# Side-chain substitutions in a minibinder against a pentatricopeptide repeat protein

The surface covered by the binder lies near the N-terminus of the target sequence, which comes from a pentatricopeptide repeat-containing protein of Pentapetalae. It consists of helical segments and adjoining loops, with nonpolar side chains interspersed among polar ones.

Target sequence: MLLLSQLGLTSVLLSTKFISLVIHVYSSMDYARKLFDTMSQRDVFLWNAMIKGYADVGPCQEAVTLFKDMHQTGFLPDNHTFPSVVRSCSVISAFREGTEVHCFC

The starting design is a helical minibinder of 77 residues: SRLLEERNELLREIKSPEPPTEEWLLEHARRIYDLGERVKKEGTEEDRKQAAELIDYLAERIYEFMEEEEERERRSQ

This is the structural model for those sequences.
């Protein structure tokens, strides 16, 4: 399987949709993460899809990590981002005996 | 089963010899997504594996499209 790492607005749209499809159908985030890491450009929809995928499939800690990365790279989280991050924070907090792992929600 | 019939129809279409367009690729990605929704709701793990295999075939068509777009761009320079 060759990488979808090349080029142009059309390619970014297709790559984003393909990764979203992978997240939806595969039972783990491994393939989606490999594709995500090889892209040279990412849009907000891709960030949200990855964060939601980790929140839904696991591990939830990666959803929180990607949320921080999204913010640090200059993309502003939006109303599609926050529900997934809040759910991940709640799962992590419950796992640590109710001690909440603080994240910007 | 009905899910297998839909999966086989999608596979046949994805293997079509016609050169793919961006719109065709997006439509087939959407149809696989919809099949995945139904598989999660009412399918078995085998149904999920068979739906996931469509993704691999679609990826080959996407790569074909991207190579053709890259070649066309190079020639127009």
């Amino acid at each position: 399987m060759l990488l979808l790492s090349q080029l142009g607005l059309t390619s970014v749209l297709l790559s984003t949709k393909f990764i979203s499809l992978v997240i939806h159908v595969y039972s783990s985030m491994d393939y989606a993460r490999k594709l995500f890491d090889t892209m040279s450009q990412r849009d907000v929809f891709l960030w949200n899809a990855m964060i939601k995928g980790y929140a839904d499939v696991g591990p939830c800690q990666e959803a929180v990590t990607l949320f921080k990365d999204m913010h640090q790279t200059g993309f502003l989280p939006d109303n599609h981002t926050f529900p997934s991050v809040v759910r991940s924070c709640s799962v992590i907090s419950a796992f640590r005996e109710g001690t909440e792992v603080h994240c910007f929600c | 089963s009905r899910l297998l019939e839909e999966r086989n129809e999608l596979l046949r279409e994805i293997k079509s010899p016609e050169p793919p367009t961006e719109e065709w690729l997006l439509e087939h990605a959407r149809r696989i997504y919809d099949l995945g929704e139904r598989v999660k709701k009412e399918g078995t793990e085998e149904d999920r594996k068979q739906a996931a295999e469509l993704i691999d075939y679609l990826a080959e068509r996407i790569y074909e499209f991207m190579e053709e777009e890259e070649e066309r761009e190079r020639r127009s320079q």

All structures and binding outcomes described here are computed predictions, not measured results. Each variant is compared with the baseline, the best design up to that point. The first baseline is the starting design, which the model cannot place on the target with confidence.

## E22->K/I32->E

This variant scores below the starting design. The substitutions reverse one charge and introduce another in the binder's second helix. Neither design has a reliable pose, so the loss cannot be traced to a contact or to either substitution alone.

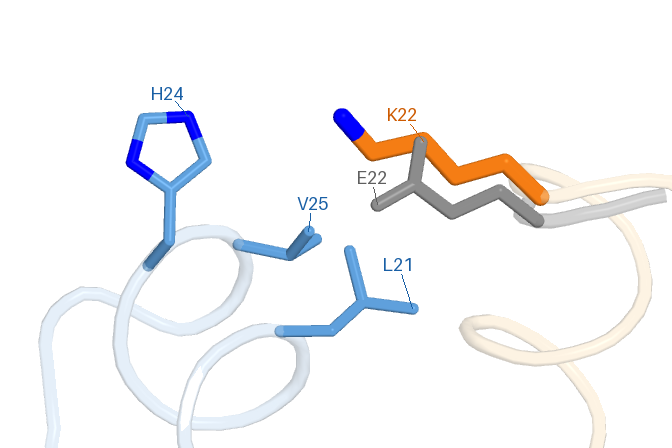
E22->K near target L21, H24 and V25, with the old binder overlaid on the new pose, the old side chain gray, the new one orange and target residues blue. Only one of the repeated predictions is pictured each time, with dashes for its possible hydrogen bonds; a bond that most other predictions lack is treated as absent in the text.

## A59->P

The calculation disfavors A59->P, and the binder's placement stays uncertain. Proline lacks a backbone amide hydrogen and may disturb the third helix, where this residue sits.

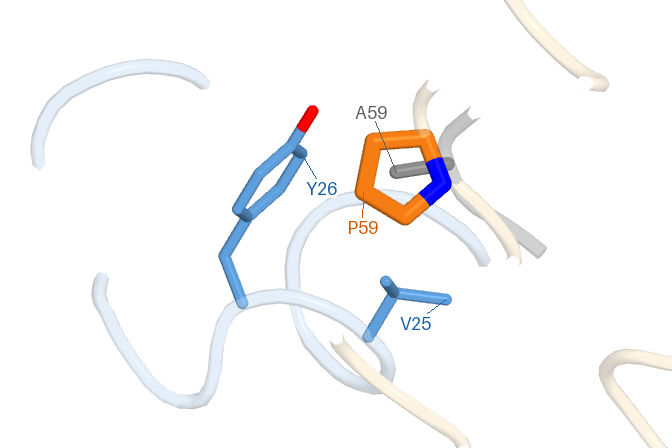
A59->P with target V25 and Y26, the old binder overlaid on the new pose.

## A59->K

Lysine at the same position also scores below the baseline. It suits a helix but is long and charged, so size or charge may be the difficulty. Without a dependable pose, this remains conjecture.

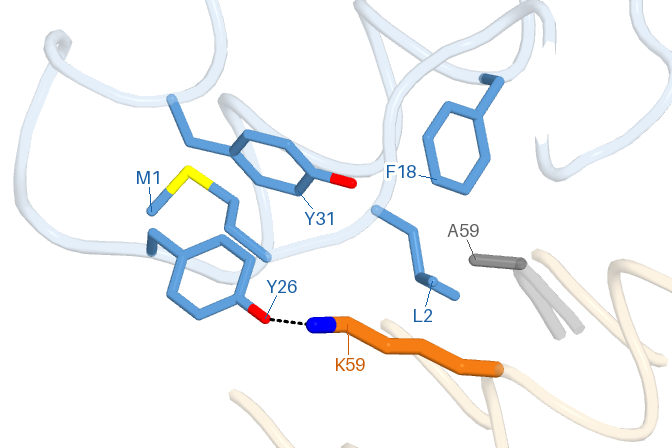
A59->K with target M1, L2, F18, Y26 and Y31.

## G36->L

By the model, G36->L makes the binder less likely to bind. It adds a bulky nonpolar group to the second helix where there was no side chain. No trustworthy interface emerges to explain the decline.

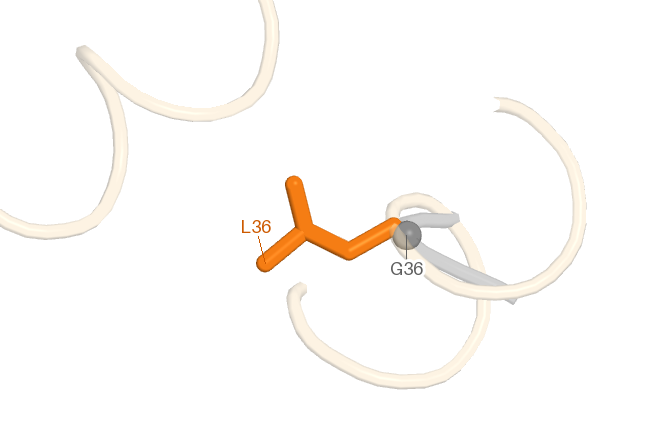
G36->L, the old binder overlaid on the new pose, with no target residue near enough to draw.

## I55->V

The I55->V variant scores far above the starting design and becomes the baseline. The binder now has a well-defined pose, in which V55, on the third helix, packs against target F18, L21, V25 and Y26. Valine keeps the branched, nonpolar character of isoleucine with one carbon fewer. The likely inference is that this hydrophobic patch has room for valine but fits the longer side chain poorly.

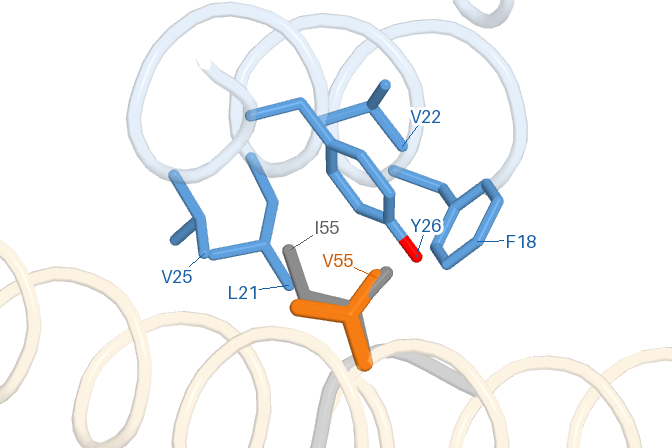
I55->V with target F18, L21, V22, V25 and Y26.

## Y33->A

The calculation strongly disfavors Y33->A. In the baseline, this second-helix tyrosine lies against target L21 and H24 and forms a backbone hydrogen bond with H24. With alanine, the model can no longer settle on a pose. Since alanine retains the backbone groups, the missing aromatic ring is the probable cause.

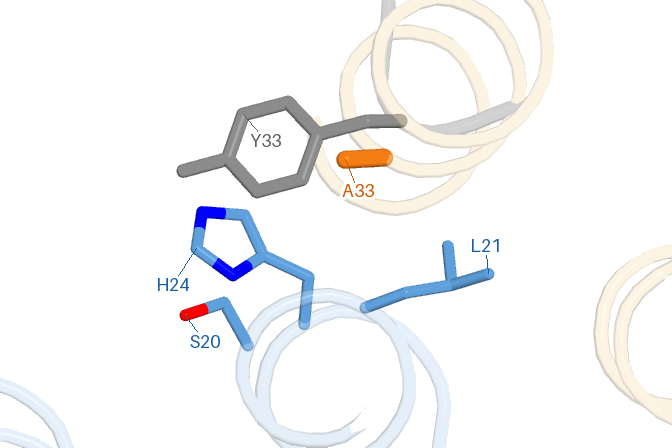
Y33->A with target S20, L21 and H24.

## Y63->G/E70->V

Together, these substitutions make the binder more likely to bind, by the model, and both are carried forward. They remove an aromatic ring and a negative charge from the third helix. Neither position touches the target consistently before or after, so the contacts do not explain the gain, and it cannot be assigned to either substitution.

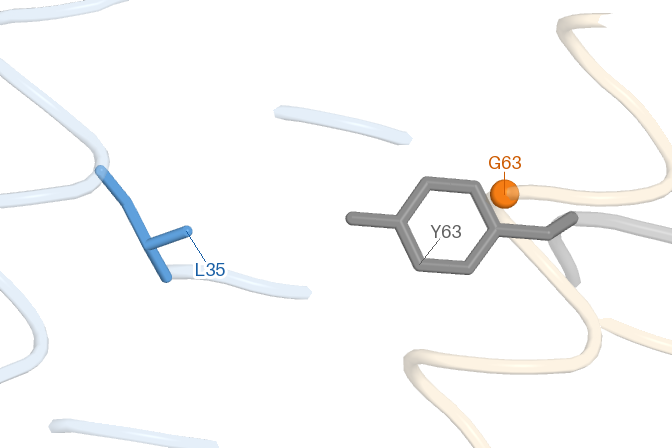
Y63->G with target L35.

## E69->I

E69->I scores about level with the baseline and is not kept. Neither glutamate nor isoleucine makes a lasting target contact from this third-helix position, which fits its indifference to charge.

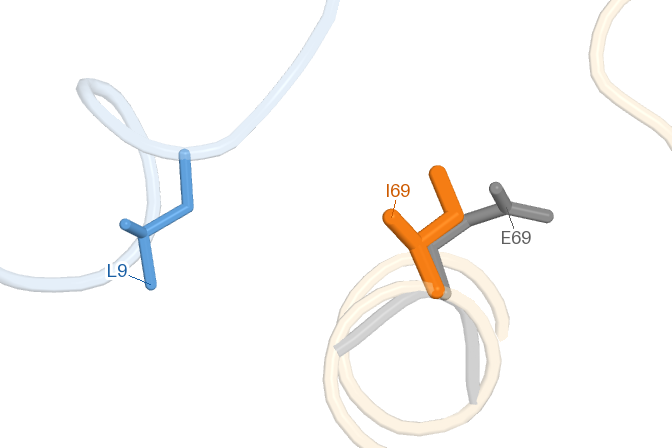
E69->I with target L9, the old binder overlaid on the new pose.

## R48->A

With R48->A, the binder is far less likely to bind, by the model. The third-helix arginine only grazes target V25 and S27, yet its replacement leaves the pose uncertain. Such light contact does not account for the size of the loss. Arginine may instead support the binder's own fold or charge balance.

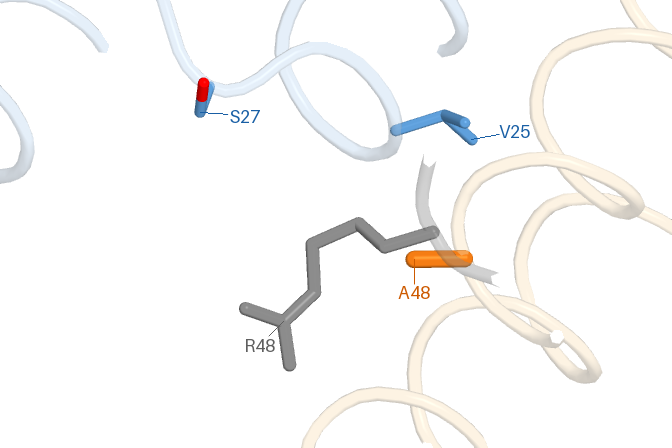
R48->A with target V25 and S27.

## L25->V

Valine at binder position 25 scores below the baseline. Both leucine and valine pack against target L14 from the second helix, so the partner is unchanged. The shorter valine may cover it less fully, and it is also a poorer helix former.

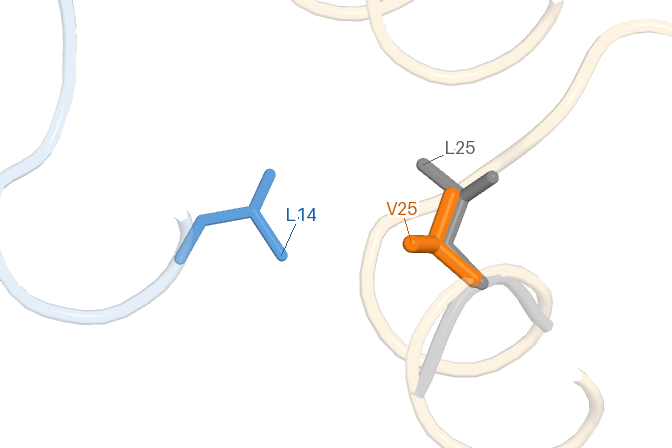
L25->V with target L14, the old binder overlaid on the new pose.

## A59->G

The calculation favors A59->G, which joins the baseline. Alanine packs against target F18, whereas glycine only brushes F18 and L3. Meanwhile, binder V55 gains contact with target V22. Removing the methyl group may let the third helix settle closer to the target, a reading consistent with the poorer results for proline and lysine.

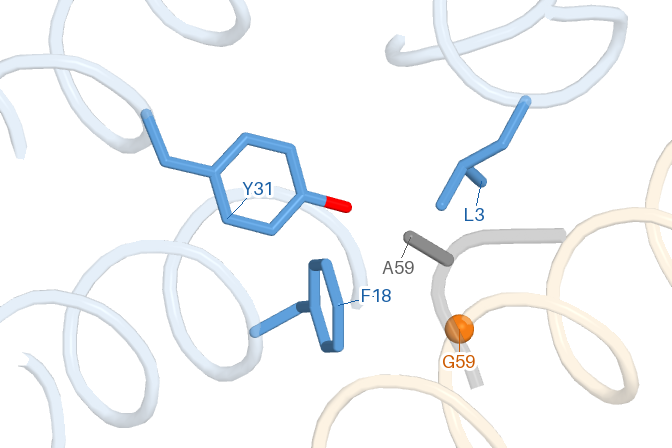
A59->G with target L3, F18 and Y31.

## A52->R

A52->R leaves the score essentially unchanged and is not adopted. Alanine rests on target Y26 from the third helix, and arginine reaches target V25 as well. Elsewhere, binder L26 loses contact with target L13. The position evidently has room for a long, charged side chain, but gains nothing overall from it.

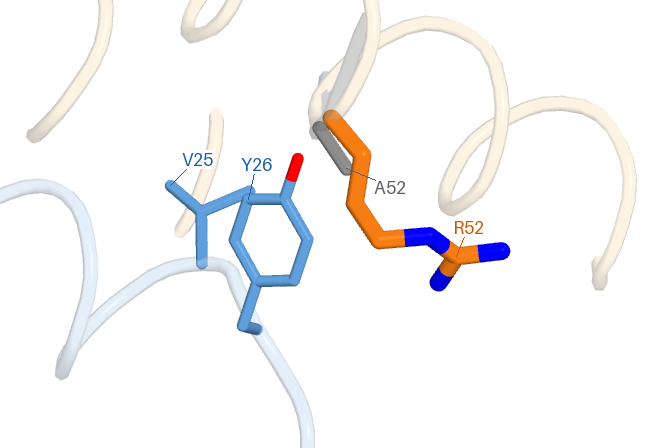
A52->R with target V25 and Y26.

## E22->S/E37->Q

This pair is disfavored by the calculation. Binder E22 hydrogen-bonds to target S11, while serine makes only glancing contact with T10 and L14. At binder position 37, glutamine keeps the packing and backbone hydrogen bond with target H24 but loses the additional hydrogen bond made by glutamate. Both second-helix positions give up a charge and a polar contact, so this variant alone cannot apportion the loss.

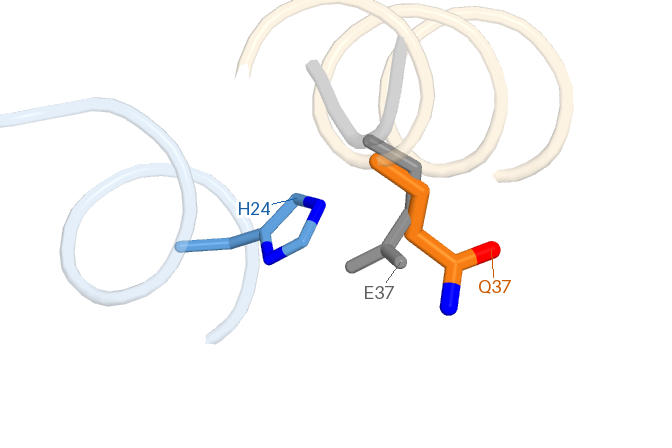
E37->Q with target H24.

## A52->V

The calculation shows no real preference between A52->V and the baseline, so alanine stays. Valine adds target V25 to the existing contact with Y26, and binder I62 picks up target L2. As with arginine, more contact from this position brings no predicted benefit.

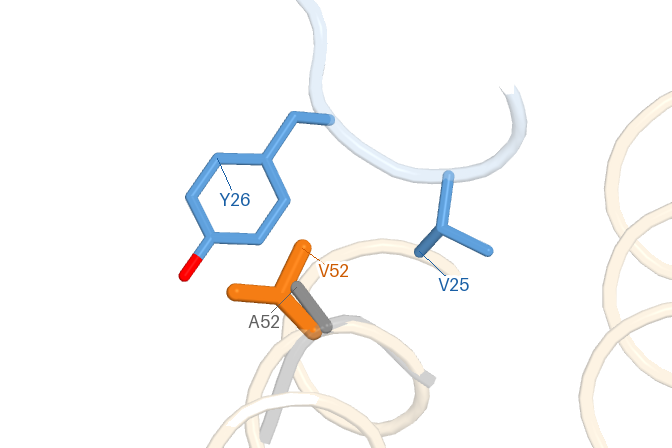
A52->V with target V25 and Y26.

## G59->I

Isoleucine at position 59 scores far below the baseline. Glycine sits in light contact with target L3 and F18, and with isoleucine the model loses confidence in the pose. A nonpolar side chain might seem suited to these neighbors, but every residue tried here points to a shortage of space.

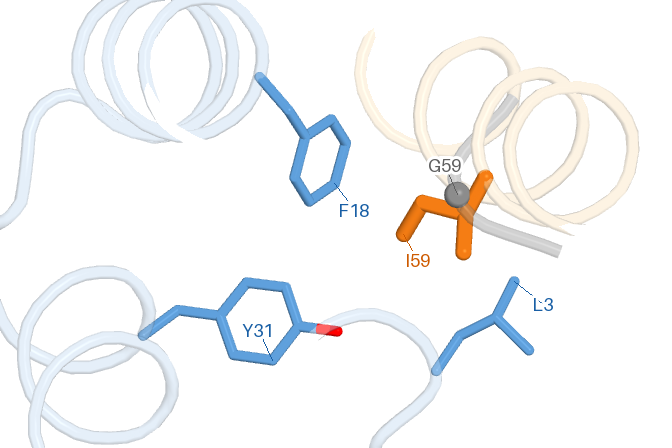
G59->I with target L3, F18 and Y31.

## E22->S

On its own, E22->S makes the binder less likely to bind, by the model. The hydrogen bond to target S11 again gives way to faint contact with T10 and L14, and a new contact between binder I62 and target L2 does not compensate. Serine probably lacks the reach of glutamate. This substitution is thus enough to lower the score, while the separate effect of E37->Q remains unknown.

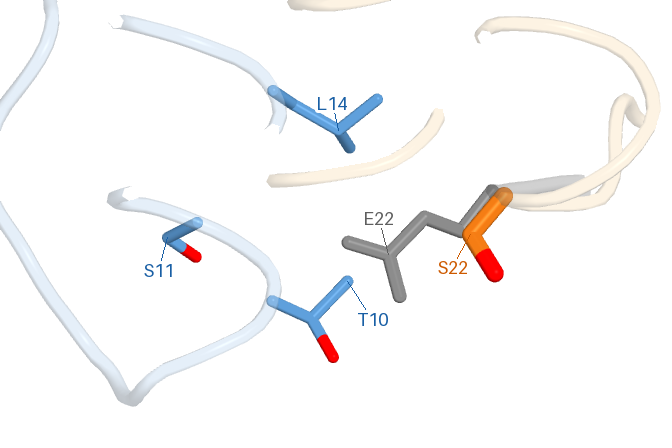
E22->S with target T10, S11 and L14.

## G36->N

G36->N is heavily disfavored by the calculation. Glycine lightly touches target H24, whereas asparagine holds no stable target contact and the binder shifts. Binder A52 loses target Y26, and binder V55 loses target V22. Since nonpolar leucine also fares worse here, bulk is a likelier problem than polarity.

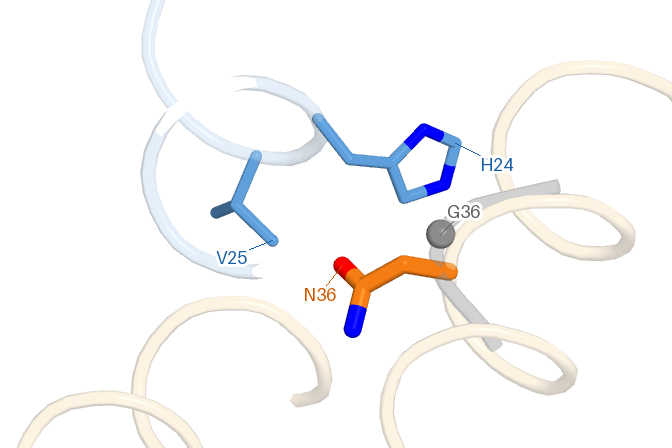
G36->N with target H24 and V25.

## E67->M

With E67->M the score stays about the same, and glutamate is retained. The packing partner of this third-helix residue changes from target L2 to Q6. Both side chains are long and flexible, and they appear to serve equally well.

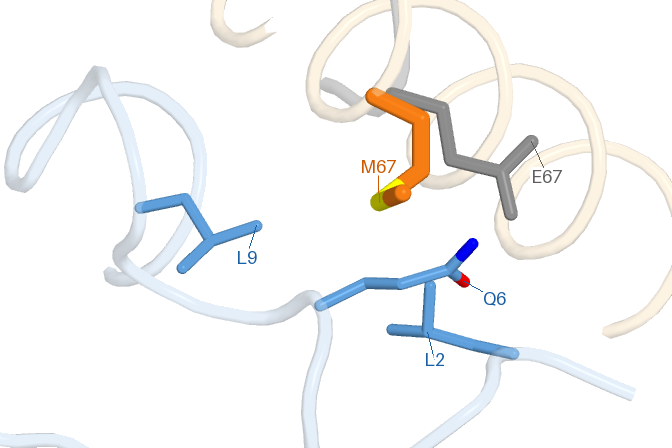
E67->M with target L2, Q6 and L9.

## M66->S

M66->S scores above the baseline and is kept. Methionine packs against target L7 and L14, while serine lies against L9 and T10 and hydrogen-bonds to T10. Along the same third helix, binder D56 gains packing and a backbone-to-backbone hydrogen bond with target M1, and binder I62 meets target L2. The small hydroxyl-bearing side chain appears to suit the loop around T10 and may let the helix engage the target's N-terminus more closely.

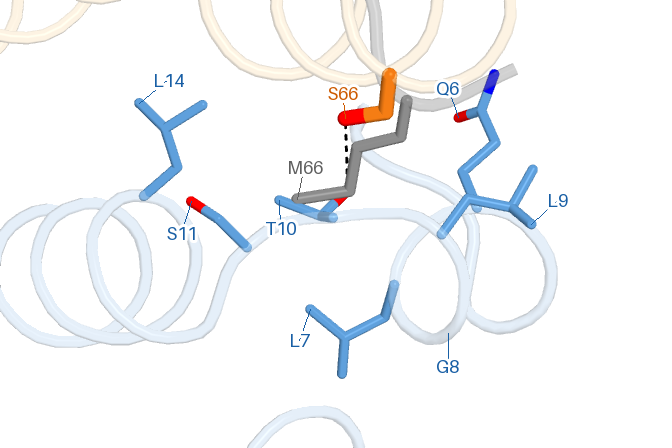
M66->S with target L7, L9, T10 and L14 among the surrounding residues.

## What the target asks of a binder

The best design combines I55->V, A59->G, Y63->G, M66->S and E70->V. It scores far above the starting design and has a confidently predicted interface.

Final sequence: SRLLEERNELLREIKSPEPPTEEWLLEHARRIYDLGERVKKEGTEEDRKQAAELVDYLGERIGEFSEEEVERERRSQ

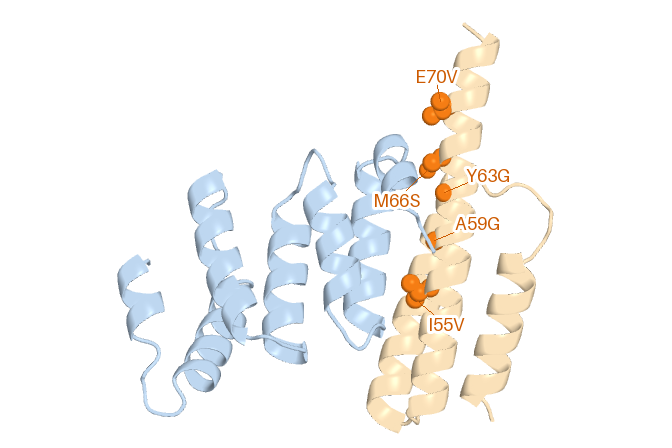
The final complex, with the target pale blue, the binder pale orange and the side chains that differ from the start as orange spheres.

The predictions favor a nonpolar center with closely fitted side chains. Binder V55 sits among target F18, L21, V22, V25 and Y26, supported by binder I32 on L21 and I62 on L2 and F18. Target L14 is covered by binder E22, L25, L26 and F65. Leucine is preferred to valine at binder position 25, and glutamate to serine at 22, although the hydrogen bond to target S11 is absent from the final model.

Around this center, the modelled interface combines aromatic packing with polar contacts. Target H24 is held by the ring of binder Y33 and by hydrogen bonds from Y33, E37 and K40. On the third helix, D56 hydrogen-bonds to target M1 and Y26, S66 to T10 and E67 to Q6, while V70 packs against L9. Binder positions 52, 67 and 69 tolerate the alternatives tried without gaining from them.

Above all, the calculations favor leaving room where the binder's helices approach the target, with glycine at 36 and 59, valine at 55 and serine at 66. They disfavor added bulk at either glycine and the truncation of Y33 or R48, even though that arginine makes little direct contact.